# Editing a nanobody against a Dermacoccus methyltransferase domain

The target is the methylated-DNA-[protein]-cysteine S-methyltransferase DNA binding domain-containing protein from Dermacoccus, possibly a single domain of it.

Target sequence: MSAAGGTSRSEPRPHERAREELRERVVEVVHDVPEGAVTTYGDIAAVVGTGARQVGRIMSEGDAAWPWWRVTNAAGRLPEHLQAEALAAYREEGTPIRGDHADLRRARWRPGFDE

Starting nanobody, numbered sequentially along the chain: QVQLVESGGGVVQTGDSLMLSCTVSGHTLRYNVMGWFRQTPRKQREFVAAIFWLVGTPIYGNSVKGRFTVSRDNAKNMVYLRMNSLKPEDTAVYFCAVLPPNYQNDFDPDSAKYWGQGTQVTVSS

Predicted starting complex, target first:
């Protein structure tokens, strides 16, 4: 049995740790979105102190187990390839729908605006 | 009800350090931004620093960047402002505030939901 002395894991640099922590906090907000509601990339960005594009990037790299259909752009839409699956989830959860996407006027939940 | 209580103000000399504290009760801070502002008698409140509660990310006003550090303690529901290299120009009443989610990194005092009573910081020559 040869020695396995070659595995030295690099410590994350401060900026890499900060990005991973940001990802974790975004995921926490995503899981806080109630069933039957949606929030936007911008809504999440506003509570974690980043931009909507960065939140969108985090969501695109996300786990299939996340309630990803509950997070949309400002029009209530997800990437085109996910829209059919999102609609099925909206129907199951009772999320208000407009056409082929979430109806933000009726479905939007905004973290930090509740008591 | 919601209460913000600042402490730690006082009279110090140029070049000194001072730490302000703000205790928040009656409000859940999870998705809020906590801000520090300061005011002199003839001016409107000036943004000093803020911290996004959930992530702990700080933002600083240009006049204090590099000298001041904002931090928070989740367990104690407290926000801190450590002020280093103090100058006479830092003399002011310092207020902590609860701010809503911030879409544009625009820390206008008029957006604050709640304010503390303020604590005086005086920096002598």
């Amino acid at each position: 049995m040869s020695a396995a002395g070659g595995t030295s894991r690099s410590e994350p640099r401060p900026h890499e740790r900060a990005r991973e922590e940001l990802r974790e906090r975004v995921v926490e907000v995503v899981h806080d979105v109630p069933e039957g509601a949606v929030t936007t990339y911008g809504d999440i960005a506003a509570v974690v102190g980043t931009g909507a594009r960065q939140v969108g990037r985090i969501m695109s790299e996300g786990d299939a187990a996340w309630p990803w259909w509950r997070v949309t752009n400002a029009a209530g839409r997800l990437p085109e390839h996910l829209q059919a699956e999102a609609l099925a989830a909206y129907r199951e959860e009772g999320t208000p729908i407009r056409g082929d996407h979430a109806d933000l006027r009726r479905a939007r939940w905004r973290p930090g605006f509740d008591e | 009800q919601v209460q913000l209580v600042e402490s730690g103000g006082g009279v110090v000399q140029t070049g000194d350090s001072l730490m302000l504290s703000c205790t928040v009760s009656g409000h859940t801070l999870r998705y809020n931004v906590m801000g520090w502002f300061r005011q002199t008698p003839r001016k409107q409140r000036e943004f000093v620093a803020a911290i996004f509660w959930l992530v702990g990310t700080p933002i600083y006003g240009n006049s204090v960047k590099g000298r001041f550090t904002v931090s928070r303690d989740n367990a104690k529901n407290m926000v801190y402002l450590r002020m280093n290299s103090l100058k006479p120009e830092d003399t002011a009443v310092y207020f902590c505030a609860v701010l809503p989610p911030n879409y544009q990194n625009d820390f206008d005092p008029d957006s604050a939901k709640y304010w503390g009573q303020g604590t005086q910081v005086t920096v002598s020559s």

The structures here were predicted, and every binding outcome was inferred from them without any measurement.

## CDR3 beside the target's A46

The first step, N102Y in CDR3, left predicted binding essentially unchanged. Both the asparagine and the tyrosine formed a backbone-to-backbone hydrogen bond with the target's A46. Such a bond uses no side-chain atoms, which probably explains why a much larger residue made little difference. The starting sequence remained the working design.

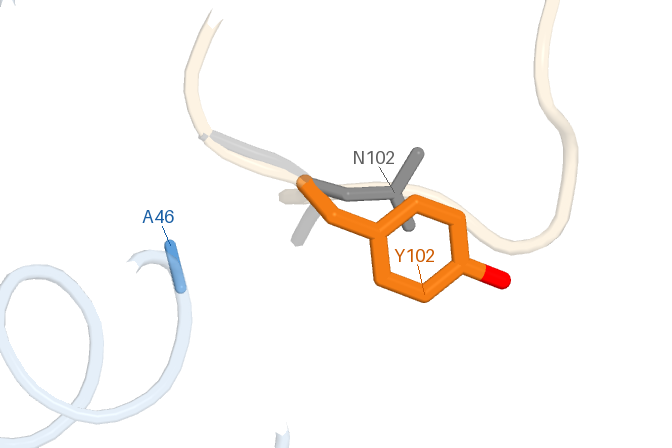
N102Y beside the target's A46, with the old side chain in gray, the new one in orange and target residues in blue. Here and below, any dashes link polar atoms that lie close in one sampled model; a bond that most other predictions lack is treated as absent in the text.

Next door, Y103D improved predicted binding and was carried forward. The tyrosine had hydrogen-bonded to the target's D43 and lain against D43, A46 and F113. The shorter aspartate touched only A45 and A46, while the binder's K113 gained a hydrogen bond to the backbone of the target's G112. Removing the ring may have let the loop settle differently, though the contacts alone do not explain the gain.

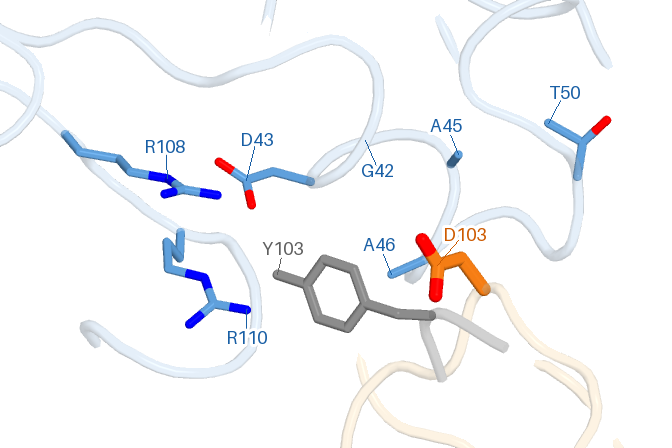
Y103D among target residues including D43, A45 and A46.

## CDR2 and the target's helices

With L54I in CDR2, predicted binding stayed about level. The leucine had rested against the target's R25, whereas the isoleucine met V47 and V48. These side chains have the same size and nonpolar character, so the edit seems to have traded one packing arrangement for a comparable one. The working design kept L54.

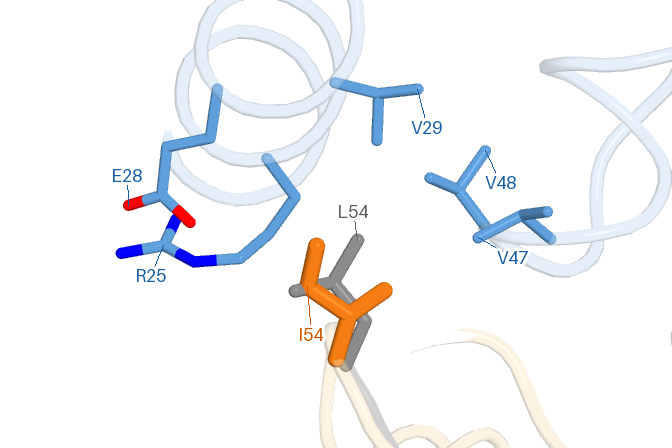
L54I with the target's R25, E28, V29, V47 and V48.

F52R greatly improved predicted binding and entered the working design. By this point the phenylalanine touched only the target's G49. Arginine kept that contact and added a hydrogen bond to the backbone of A46, plausibly because its long side chain could deliver a donor to a carbonyl near the end of the helix. Elsewhere, the binder's N102 lost its own bond to A46, its N32 gained one to the backbone of the target's G112, and its L54 reached the target's V47. The benefit may therefore have been spread across the interface.

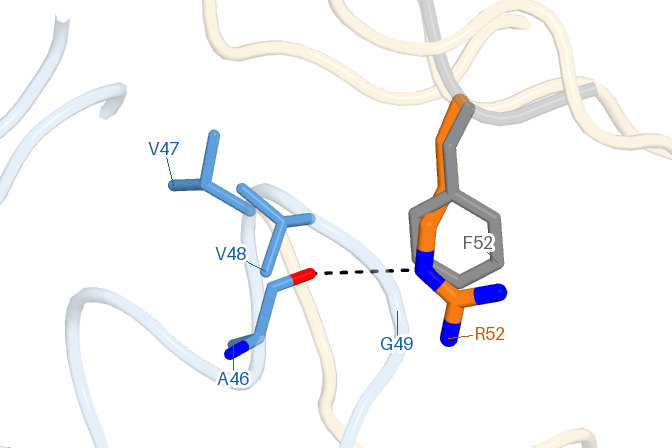
F52R alongside the target's A46, V47, V48 and G49.

## CDR1 at the acidic patch, and CDR2 nearby

The paired CDR1 edits R30Y/N32K sharply reduced predicted binding and were discarded. The binder's R30 had formed salt bridges with the target's E28 and D32, but the uncharged tyrosine offered only a hydrogen bond to E28. The new K32 retained the bond to the backbone of the target's G112 and packed against that residue, while the binder's K113 lost its bond there. Losing the salt bridges is a plausible cause, but this step could not separate the two edits.

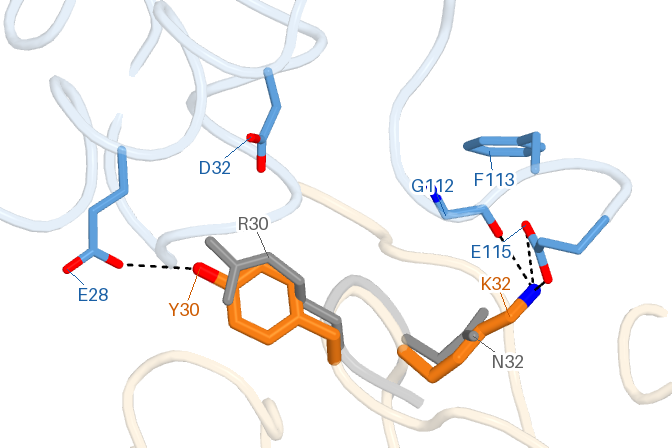
R30Y/N32K with the target's E28, D32, G112, F113 and E115.

Predicted binding was also greatly reduced by Y31G, so the tyrosine stayed. Its ring had lain against the target's V29, D32, V47, W109 and P111, and it had hydrogen-bonded to D32. The glycine variant could not be placed reliably on the target, leaving no new contacts to interpret. Glycine removes the side chain and loosens the backbone, and either effect could have undone an anchor that spanned both helices and a loop.

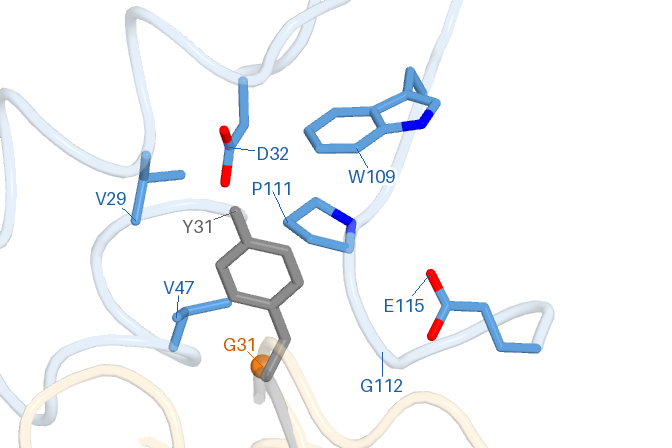
Y31G among target residues including V29, D32, V47, W109 and P111.

Back in CDR2, V55L reduced predicted binding and was not kept. The valine had sat against the target's R25 and V48. Leucine touched both and also reached E21, but the binder's Y31 lost contact with the target's W109. The longer side chain may have nudged the nanobody out of position, at a cost that the extra contact did not repay.

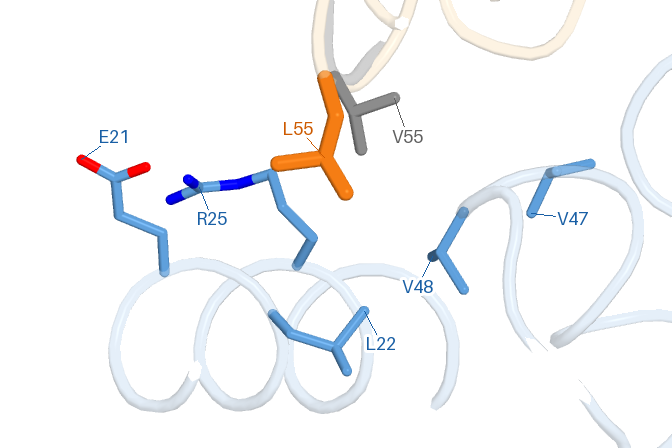
V55L with the target's E21, L22, R25, V47 and V48.

R30K/Y31H improved predicted binding, and both edits joined the working design. Lysine preserved the salt bridges to the target's E28 and D32 and added packing against E28. Histidine gave up V29 but kept the hydrogen bond to D32 and the contacts with V47, W109 and P111. It also touched and hydrogen-bonded to the target's E115. A flat ring with two nitrogens plausibly suits a site where nonpolar residues meet two acids, although neither edit was tested alone and the credit belongs to the pair.

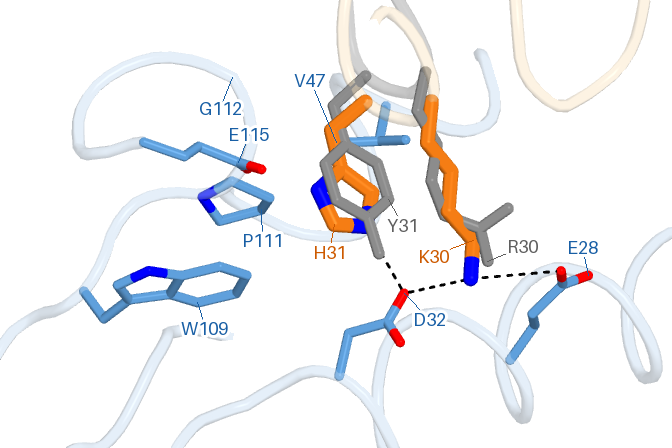
R30K/Y31H with target residues including E28, D32, W109 and E115.

N32Y made little difference to predicted binding, and the asparagine was retained. The binder's N32 had hydrogen-bonded to the backbone of the target's G112, whereas tyrosine simply leaned against it. The binder's K113 lost its bond to G112 as well. Either the ring's packing compensated or these bonds contributed little. The result also suggests that losing the K113 bond was not enough to explain the earlier drop with R30Y/N32K.

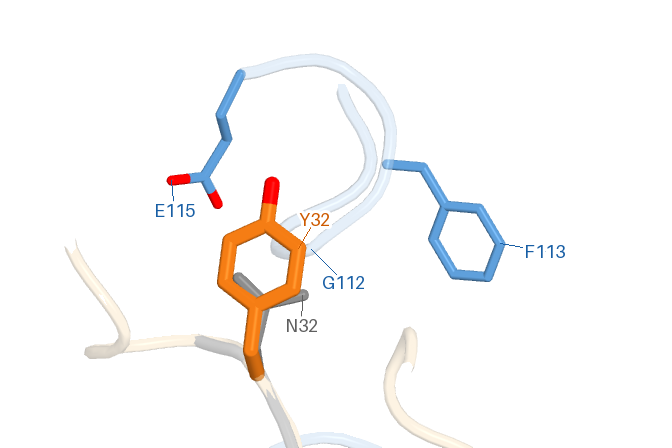
N32Y beside the target's G112, F113 and E115.

## CDR3 and CDR1 against the target's C-terminal loop

P101L in CDR3 caused a large reduction in predicted binding and was dropped. The proline had nestled among the target's A46, V47, P111, G112 and F113, where a helix meets the C-terminal loop. No trustworthy binding arrangement emerged for the leucine variant. Proline is compact and restrains the backbone, so leucine may have been too bulky for the space, or may have let CDR3 lose its shape.

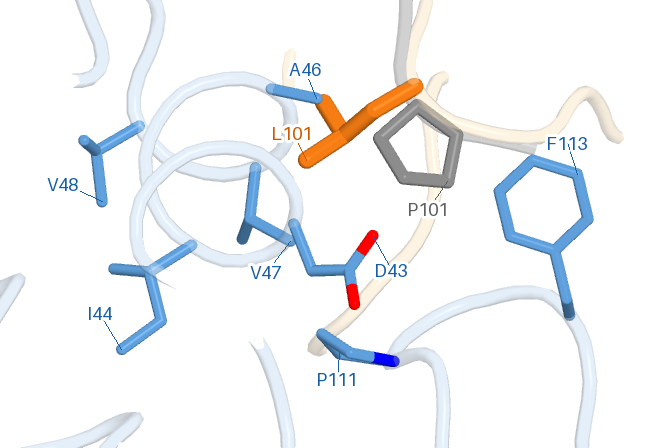
P101L, laid onto the earlier design's pose, with target residues including A46, V47, P111 and F113.

With H31T, predicted binding was markedly reduced, and histidine remained in the working design. Threonine still touched the target's V47, P111 and E115, kept a hydrogen bond to E115 and added one to the backbone of G112. However, it no longer reached D32 or W109, and the binder's K30 lost both its packing and its salt bridge with the target's E28. A small polar residue apparently could not span the site as histidine and tyrosine had.

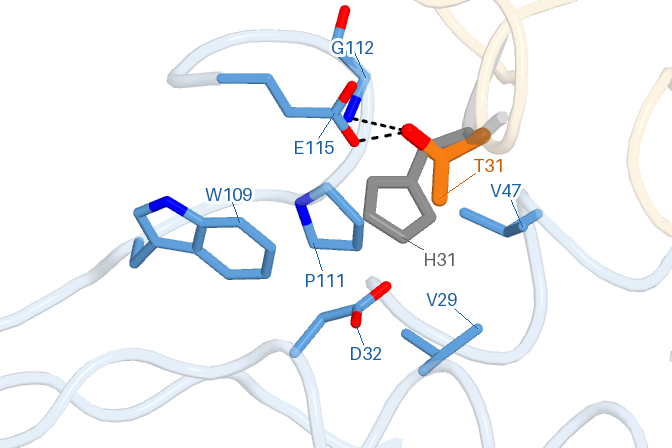
H31T among target residues including D32, W109, G112 and E115.

The combination H31F/N102S reduced predicted binding and was set aside. Phenylalanine contacted the target's V29, D32, V47, W109 and P111, much as tyrosine once had, but could not make histidine's hydrogen bonds to D32 and E115. At position 102, serine only grazed the target's A46, like the asparagine before it. The binder's K113 gained a salt bridge with the target's E115. The missing hydrogen bonds at position 31 are the likelier cause, though a contribution from N102S cannot be excluded.

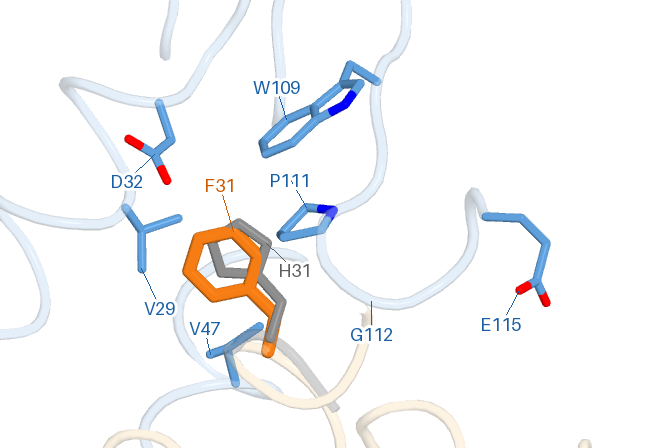
H31F with target residues including V29, D32, V47, W109 and E115.

Predicted binding was about the same after P100I in CDR3, so the proline stayed. Both side chains rested on the target's F113, although the binder's P101 lost its contact with that ring in the variant. The binder's K113 exchanged its hydrogen bond to the backbone of the target's G112 for bonds to the backbones of F113 and E115. These shifts seem to have balanced out, suggesting that proline mattered less here than at position 101.

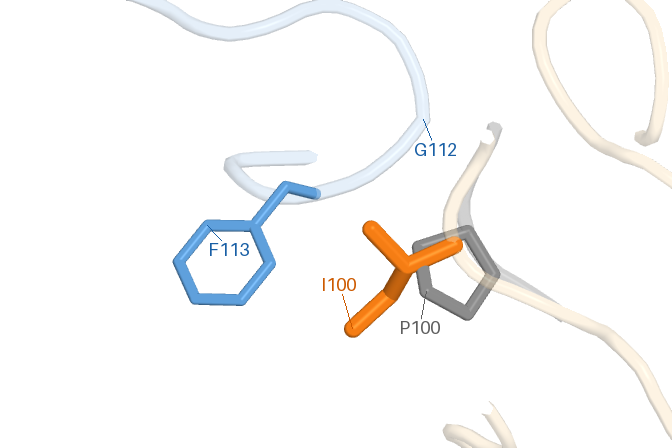
P100I next to the target's G112 and F113.

## CDR2 near the target's E28, and CDR3 at A46

V55K strongly reduced predicted binding and was not adopted. Lysine kept the valine's contact with the target's R25 and formed a salt bridge with E28, but lost V48. The binder's L54 shifted from the target's V47 to E28, and its N102 regained the backbone bond to A46. The new polar contacts apparently did not make up for the lost nonpolar packing. Together with V55L, this suggests that position 55 suited a short side chain.

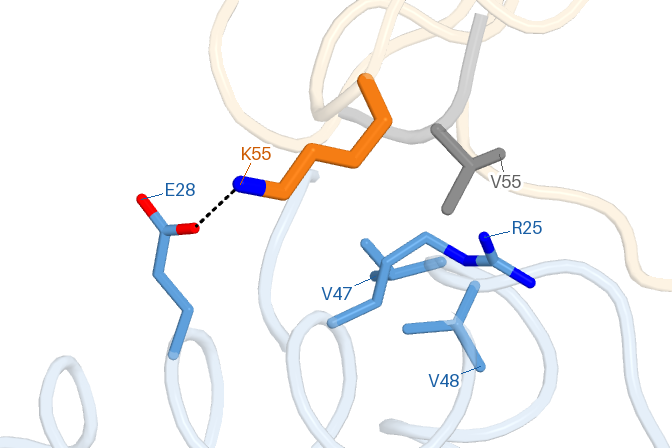
V55K with the target's R25, E28, V47 and V48.

For L54R, too, predicted binding was much reduced, and leucine was kept. Arginine left the target's R25 but still touched V47. It packed against E28, hydrogen-bonded to that residue's backbone and formed salt bridges with E28 and D32. Those acids were already partners of the binder's K30, which lost its hold on E28, and the binder's N32 lost its bond to the target's G112. The arginine probably competed with K30, disturbing CDR1 in a way that the conservative L54I edit had not.

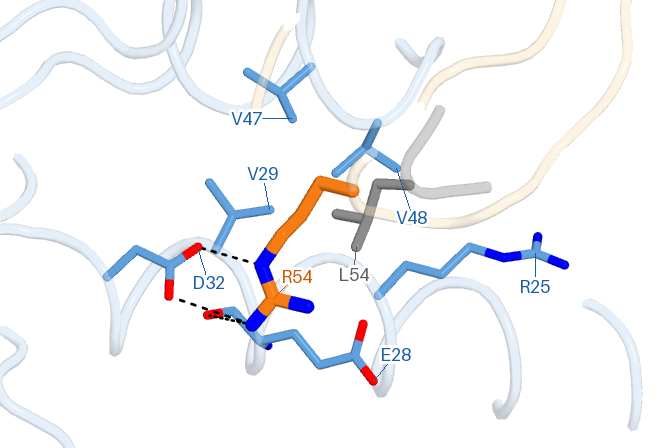
L54R among target residues including R25, E28, D32 and V47.

N102T left predicted binding effectively unchanged and was not carried forward. Asparagine and threonine each made only glancing contact with the target's A46. As with N102Y, the side chain at this position appeared to contribute little.

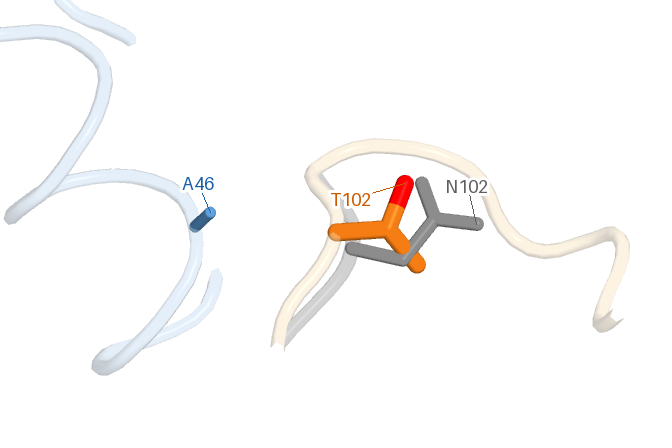
N102T beside the target's A46.

## The whole interface

The best design overall carried R30K/Y31H/F52R/Y103D. Its predicted binding was greatly improved over the starting nanobody, and its interface was modelled with confidence.

Final sequence: QVQLVESGGGVVQTGDSLMLSCTVSGHTLKHNVMGWFRQTPRKQREFVAAIRWLVGTPIYGNSVKGRFTVSRDNAKNMVYLRMNSLKPEDTAVYFCAVLPPNDQNDFDPDSAKYWGQGTQVTVSS

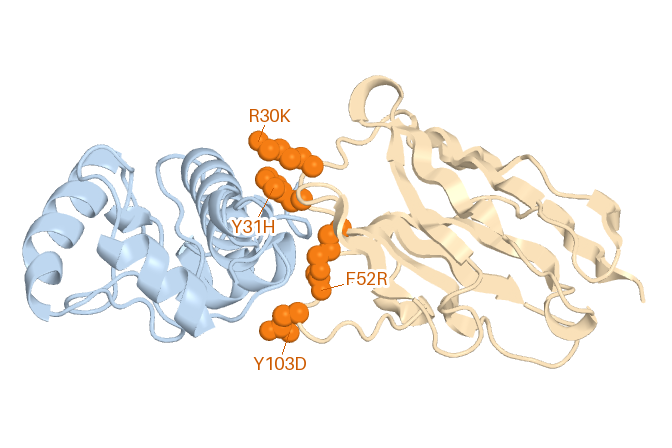
The final complex, with the target in pale blue, the binder in pale orange and the side chains that differ from the start as orange spheres.

## What this target wants from a binder

In CDR1, the predictions favor a positive side chain at binder position 30, facing the target's E28 and D32. At position 31 they favor a ring that can both pack against the target's V47, W109 and P111 and hydrogen-bond to its D32. Tyrosine did this, and histidine, introduced together with K30, also reached E115.

In CDR2, they favor arginine at position 52, bonded to the backbone of the target's A46. Position 54 suited leucine or isoleucine, and position 55 a compact valine against the target's R25 and V48. In CDR3, they favor proline at 101, between the target's helix and C-terminal loop, and aspartate over tyrosine at 103. Binder positions 32, 100 and 102 tolerated the single edits tried there.

The predictions argue against shrinking position 31 to glycine or threonine, replacing P101 with leucine, or lengthening position 55. They also disfavor positive charges at 54 or 55, where new salt bridges came at the expense of existing contacts.